Student: Here is the starting design, a 94-residue minibinder: SITFIAEFDGENELRVTLKSSDEEVVSMENLEDAEYTINKFGDYLIVVIEYEGESFYFVLKKVDGKIKFRFKYFDDDDELVTKEYDLNTFRFDR
Its target is a PASTA domain-containing protein from Acidimicrobium sp.: MTVSGGLGQTTVPNVQGQVATAAQQLLQTSPYNFVVTLVNEASTTIEQGRVVRTEPAIGAQSPAGSAITVFVSSGGNKVAVPQVEGQTEADAKTLLTNAGLIPEIKYQDVPATDVNNGKVITQGTDSGTLVEPGFVIRLTIGRAAATP

Structure prediction before any mutation:
Amino acid sequence: MTVSGGLGQTTVPNVQGQVATAAQQLLQTSPYNFVVTLVNEASTTIEQGRVVRTEPAIGAQSPAGSAITVFVSSGGNKVAVPQVEGQTEADAKTLLTNAGLIPEIKYQDVPATDVNNGKVITQGTDSGTLVEPGFVIRLTIGRAAATP
Amino acid sequence: SITFIAEFDGENELRVTLKSSDEEVVSMENLEDAEYTINKFGDYLIVVIEYEGESFYFVLKKVDGKIKFRFKYFDDDDELVTKEYDLNTFRFDR
């Protein structure tokens, strides 16, 4: 790989498994001086709070002072909340349970002709949020009232 | 109310006994027309059982040779109930 001129190239040090704050400190100082962003991700092999990987990757050439993303383990049992708003009740339950999550359903009365009849109006935890398996996701689902 | 008693028999077998009252035990062997879904997420098993229009949710986590057992179900008033137990086993048998 040809190295470009400029601010000097560094090799991303192997910070895998280090405590995220220590890795950040190392990456932000000389000779690296990276601009560090921390992002959480699940890992079954790296303890919570420790570095899983970086982007640019560990071992890659990157200019000193450039941006680096450090992915920090949230622990080895996290799942992402799926987007279920607008789904039917049955499909939302399937999406959540397939993701390892527990639906908690509250019904909201809607007219029988309402587009939301039988559908998720809101989900109480935003899609993409990392949670433990078995986390309860509150859903508000439209339901035509069965009036006597 | 519903109480779950659960045993894990070996790596791949889970036996669940549903108790339909505080002192009674209803095994999965006695639950005709129940539907089952078992999913593994790392150290967790998530079990969903559909029986007679009700949904039951089991969360099992293996921790240091013990099973943390948490299950969720909707009671007669459609309120979510969560129960948690420390168990040596969690068993589900169809």
How does it sit?

Tutor: Mostly on its strands. Binder F41, Y44 and I46 gather around target P133, with Y44 hydrogen-bonding to target E132. Binder Y57, V59, K72 and L80 cover the target's I102, P103, G134 and V136. Every structure and outcome here comes from computation, not experiment.

Student: Does N39->Q favour complex formation?

Tutor: Formation is predicted to be about unaffected. On binder strand 4, either amide only grazes target T97, and the longer one also brushes N98. The start remains the working design.

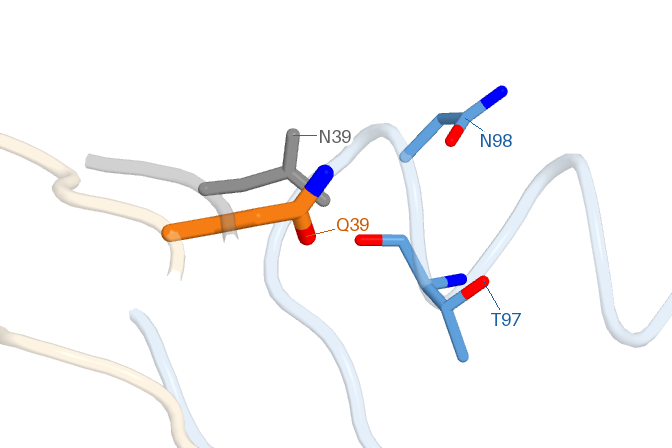
N39->Q near target T97 and N98, with the old side chain gray, the new orange and target residues blue. Each close-up shows one of several predicted models, with close polar atoms joined by dashes; the text follows the consensus of the predictions, so the two can differ.

Student: How would S55->G + Y57->E + L80->F change the interaction?

Tutor: It would likely weaken it, and no reliable pose emerges. Binder Y57 covers target I102 and P103, a greasy surface that probably suits glutamate poorly, though the other replacements may contribute. We keep the start.

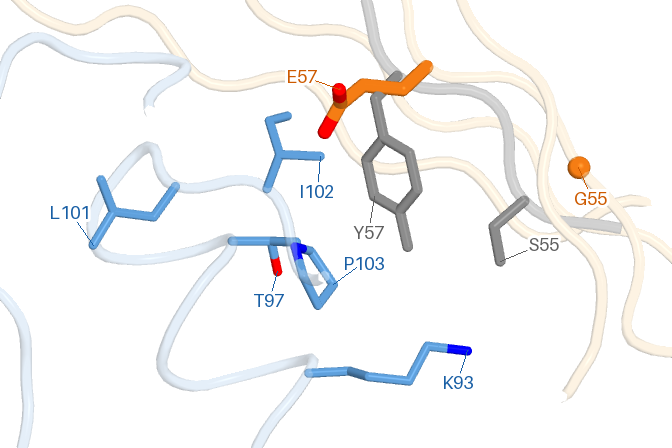
Y57->E and S55->G laid onto the earlier pose, near target K93, I102 and P103.

Student: Judge F41->K + D43->E + K72->N: does binding drop?

Tutor: No, predicted binding holds steady. Binder K41 preserves the ring's contacts with target A99, G100 and P133, presumably through its hydrocarbon stem, and bonds to N98's backbone. Binder N72 keeps target V136 but loses I102. Nothing is carried forward.

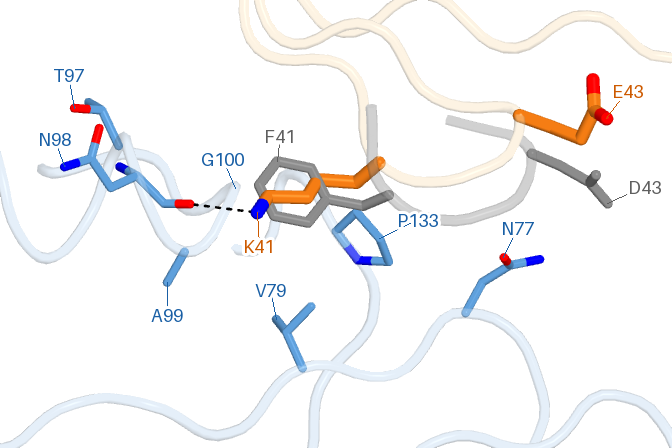
F41->K and D43->E near target N77, N98, A99, G100 and P133.

Student: Does S55->N impair binding?

Tutor: No, predicted binding improves greatly. On strand 6, serine has no lasting contact and asparagine merely skims target E104, which hardly explains it. The benefit may be indirect: binder N39 now bonds to target T97's backbone, and binder I46 reaches target I102 and G134. This becomes the working design.

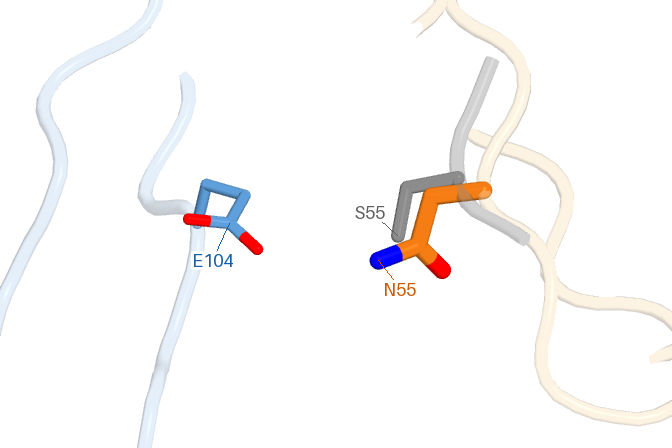
S55->N near target E104, with the old binder laid onto the new pose.

Student: Is the effect of Y44->N + N55->R + D78->W on affinity positive, negative or null?

Tutor: Strongly negative in the prediction, with no trustworthy pose. The step removes binder Y44's ring from target N77 and P133, and binder D78's salt bridges to target K106 and R138. Either loss, or the bulkier R55, could matter. We discard it.

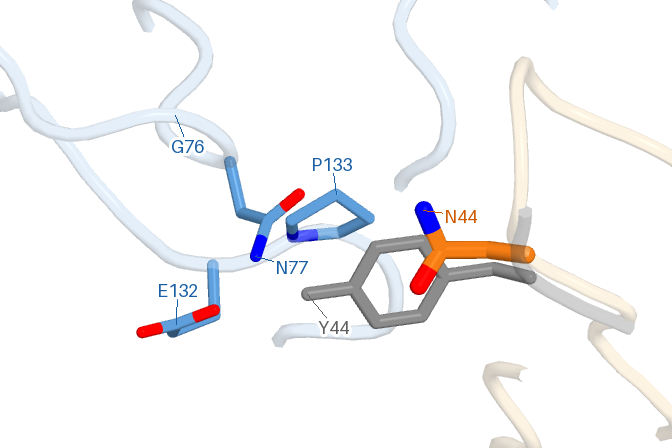
Y44->N near target N77, E132 and P133.

Student: Is complex formation favoured or disfavoured by F69->L + F74->Q + D78->E?

Tutor: Favoured, as modelled, and the pose shifts. Binder loop residue 74 trades contact with target V136 and R138 for a hydrogen bond to I105's backbone, a natural partner for an amide. Binder E78 gives up the salt bridges, so they appear dispensable, and position 69 stays off the interface. All three are adopted, with credit unresolved.

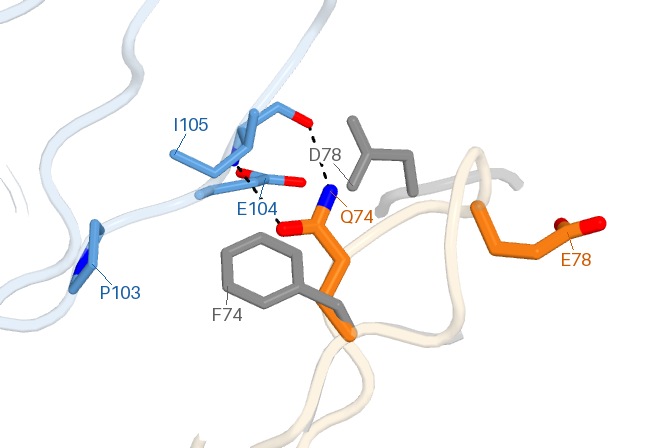
F74->Q and D78->E near target E104 and I105, with the old binder laid onto the new pose.

Student: What would D43->Q + K72->W + L80->D do to the interaction?

Tutor: It is expected to weaken it sharply. The pose moves, and although binder W72 retains target I102 and V136, binder Q43 loses the backbone bond to target N77. Binder D80 loses leucine's contact with target V136 and its backbone bond to E104, and probably repels that glutamate. The working design stands.

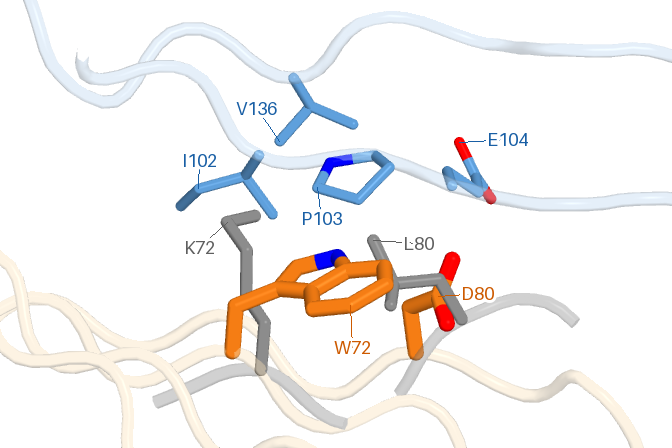
K72->W and L80->D near target I102, E104 and V136, with the old binder laid onto the new pose.

Student: Does binding drop with V59->A + E79->L + L80->F?

Tutor: Yes, predicted binding drops steeply, leaving no dependable pose. Binder E79 is peripheral, but V59 rests on target G134 and L80 on V136. Alanine may leave a gap, or phenylalanine may crowd the site. None is kept.

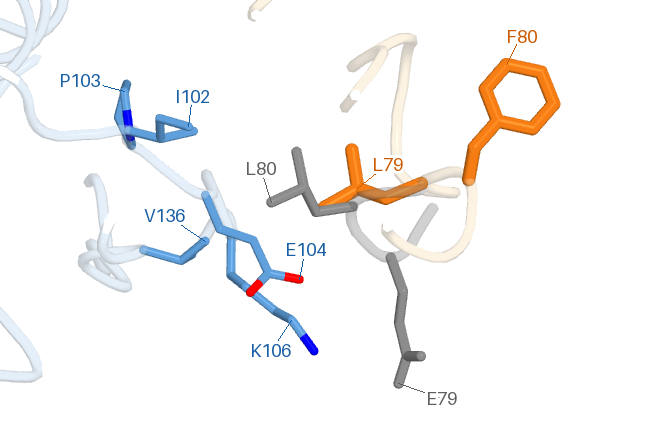
L80->F and E79->L laid onto the earlier pose, near target E104, K106 and V136.

Student: Does N39->R + D43->A + L80->Q impair binding?

Tutor: Yes, modelled binding is badly impaired. Binder R39 bonds to target N98 and binder Q80 to target P103's backbone, but the earlier bonds to target N77 and E104 vanish, along with leucine's contact with V136. New polar contacts apparently cannot compensate, so we move on without them.

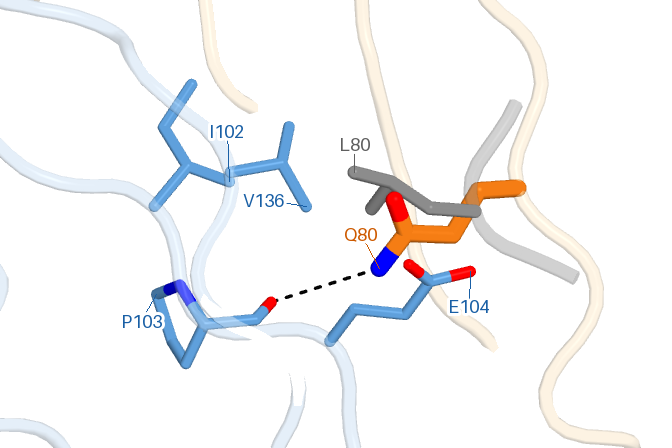
L80->Q near target P103, E104 and V136.

Student: Which way does Y44->V + V48->L + E79->Y move affinity?

Tutor: The computed effect is strongly negative. On strand 5, binder V44 still meets target P133 but cannot make tyrosine's hydrogen bond to E132. Binder L48 loses valine's contact with target T97, and binder Q74 lets go of target I105. The working design stays.

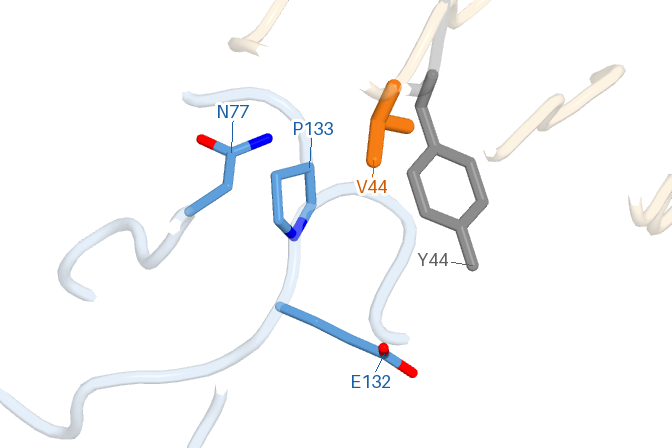
Y44->V near target N77, E132 and P133.

Student: Does E32->D + I46->V + R70->A favour the complex?

Tutor: Yes, it is predicted to. Binder positions 32 and 70 make no lasting contact, and the smaller V46 keeps target G100 but loses P133. Those changes don't explain the gain, though binder D77 now lies against target K106 and bonds to Y107's backbone. All three carry forward.

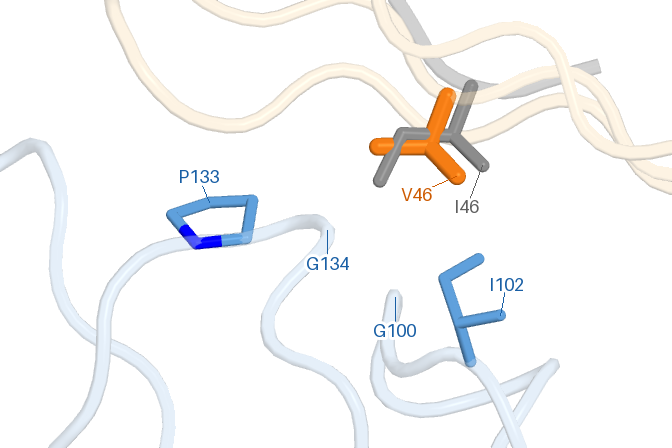
I46->V near target G100 and P133.

Student: How would T37->G + V59->I + D77->I alter the interaction?

Tutor: It should weaken it greatly, with no convincing pose predicted. Isoleucine cannot copy binder D77's side-chain hydrogen bonding beside target K106 and Y107. Binder I59 might crowd target I102 and G134, and G37 might loosen strand 4. We drop all three.

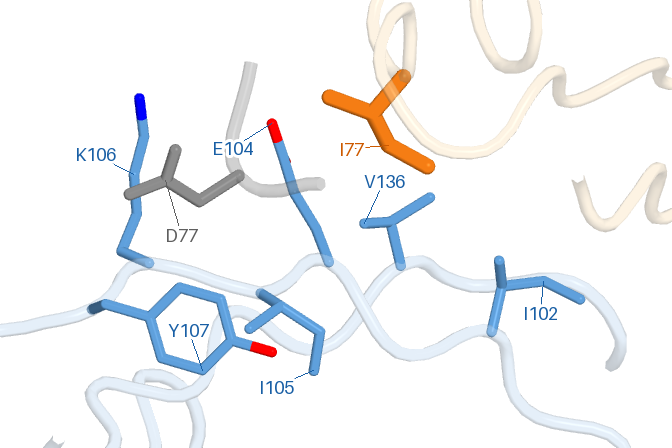
D77->I laid onto the earlier pose, near target K106 and Y107.

Student: Judge M28->F + V46->I + N55->S: does binding fall?

Tutor: No, predicted binding climbs. Binder I46 regains target P133, and binder S55 now hydrogen-bonds to target K93, while F28 stays off the interface. Two replacements restore starting residues, so the preference at 55 may depend on its surroundings. This is the new working design.

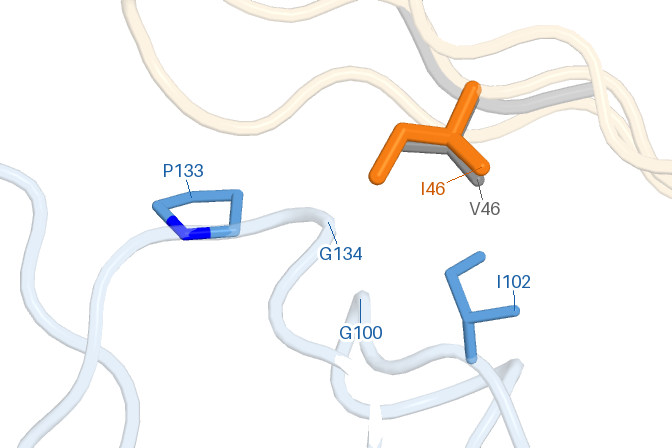
V46->I near target G100 and P133, with the old binder laid onto the new pose.

Student: Is binding impaired by Y44->L + I46->T + D77->S?

Tutor: Yes, severely, in the prediction. Binder L44 loses the bond to target E132, the more polar T46 leaves target G100 and P133, and S77 loses the bond to target Y107. Any could be responsible, and none is adopted.

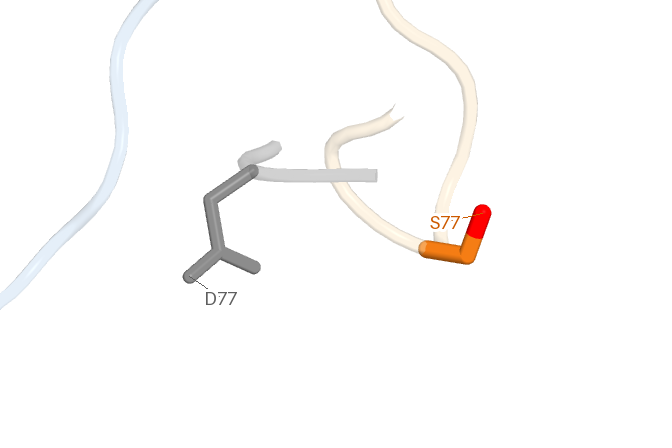
D77->S, with the old binder laid onto the new pose and no target residue close enough to draw.

Student: Is Y44->S + K62->R + Q74->Y positive, negative or null for affinity?

Tutor: Predicted to be strongly negative. The pose shifts, binder S44 no longer reaches target E132, and binder R62 loses lysine's contact with target E47. Binder Y74 bonds to target E104 instead of I105's backbone, perhaps a poor exchange. The working design is unchanged.

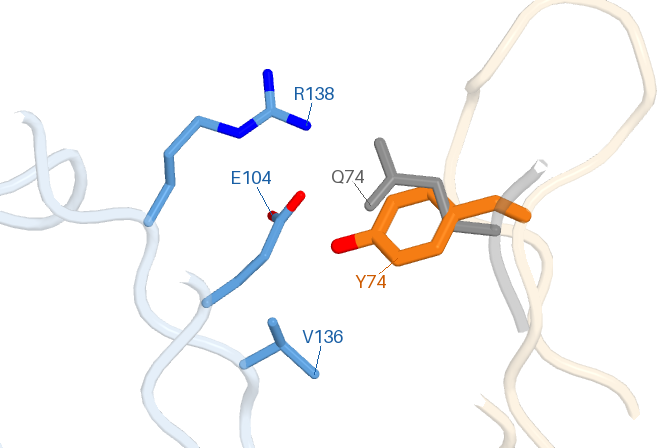
Q74->Y near target E104, V136 and R138, with the old binder laid onto the new pose.

Student: Which design comes out best?

Tutor: The working design, predicted to bind far better than the start. It carries M28->F + E32->D + F69->L + R70->A + F74->Q + D78->E: SITFIAEFDGENELRVTLKSSDEEVVSFENLDDAEYTINKFGDYLIVVIEYEGESFYFVLKKVDGKIKLAFKYQDDDEELVTKEYDLNTFRFDR

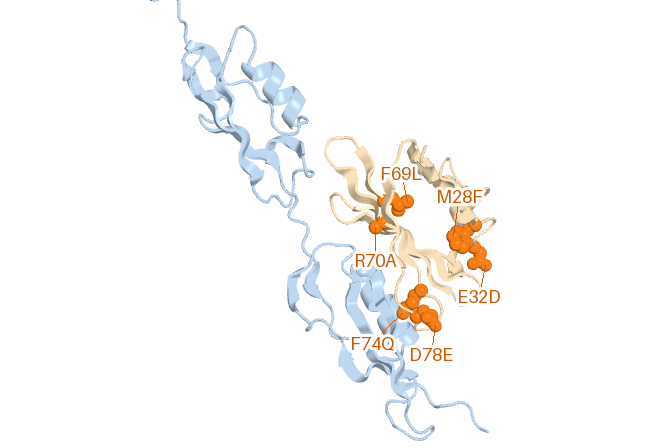
The final complex, with the target pale blue, the binder pale orange and side chains differing from the start as orange spheres.

Student: What does this target want from a binder?

Tutor: The predictions favour nonpolar cover for the target's G100, I102, P133, G134 and V136, supplied by binder F41, I46, Y57, V59 and L80. Lysine at 41 and valine at 46 appear tolerable. Binder Y44 offers both a ring for target P133 and a hydroxyl for E132. Around this patch, they favour polar partners: binder Q74 and D77 for the backbones of target I105 and Y107, binder D76 for target R143, and binder E50 and S55 for target K93.

They argue against replacing Y44 or L80, resizing V59, putting acid at 57, or giving up aspartate at 77. Each warning comes from combined replacements, so it is an inference, best supported at 44 and 80.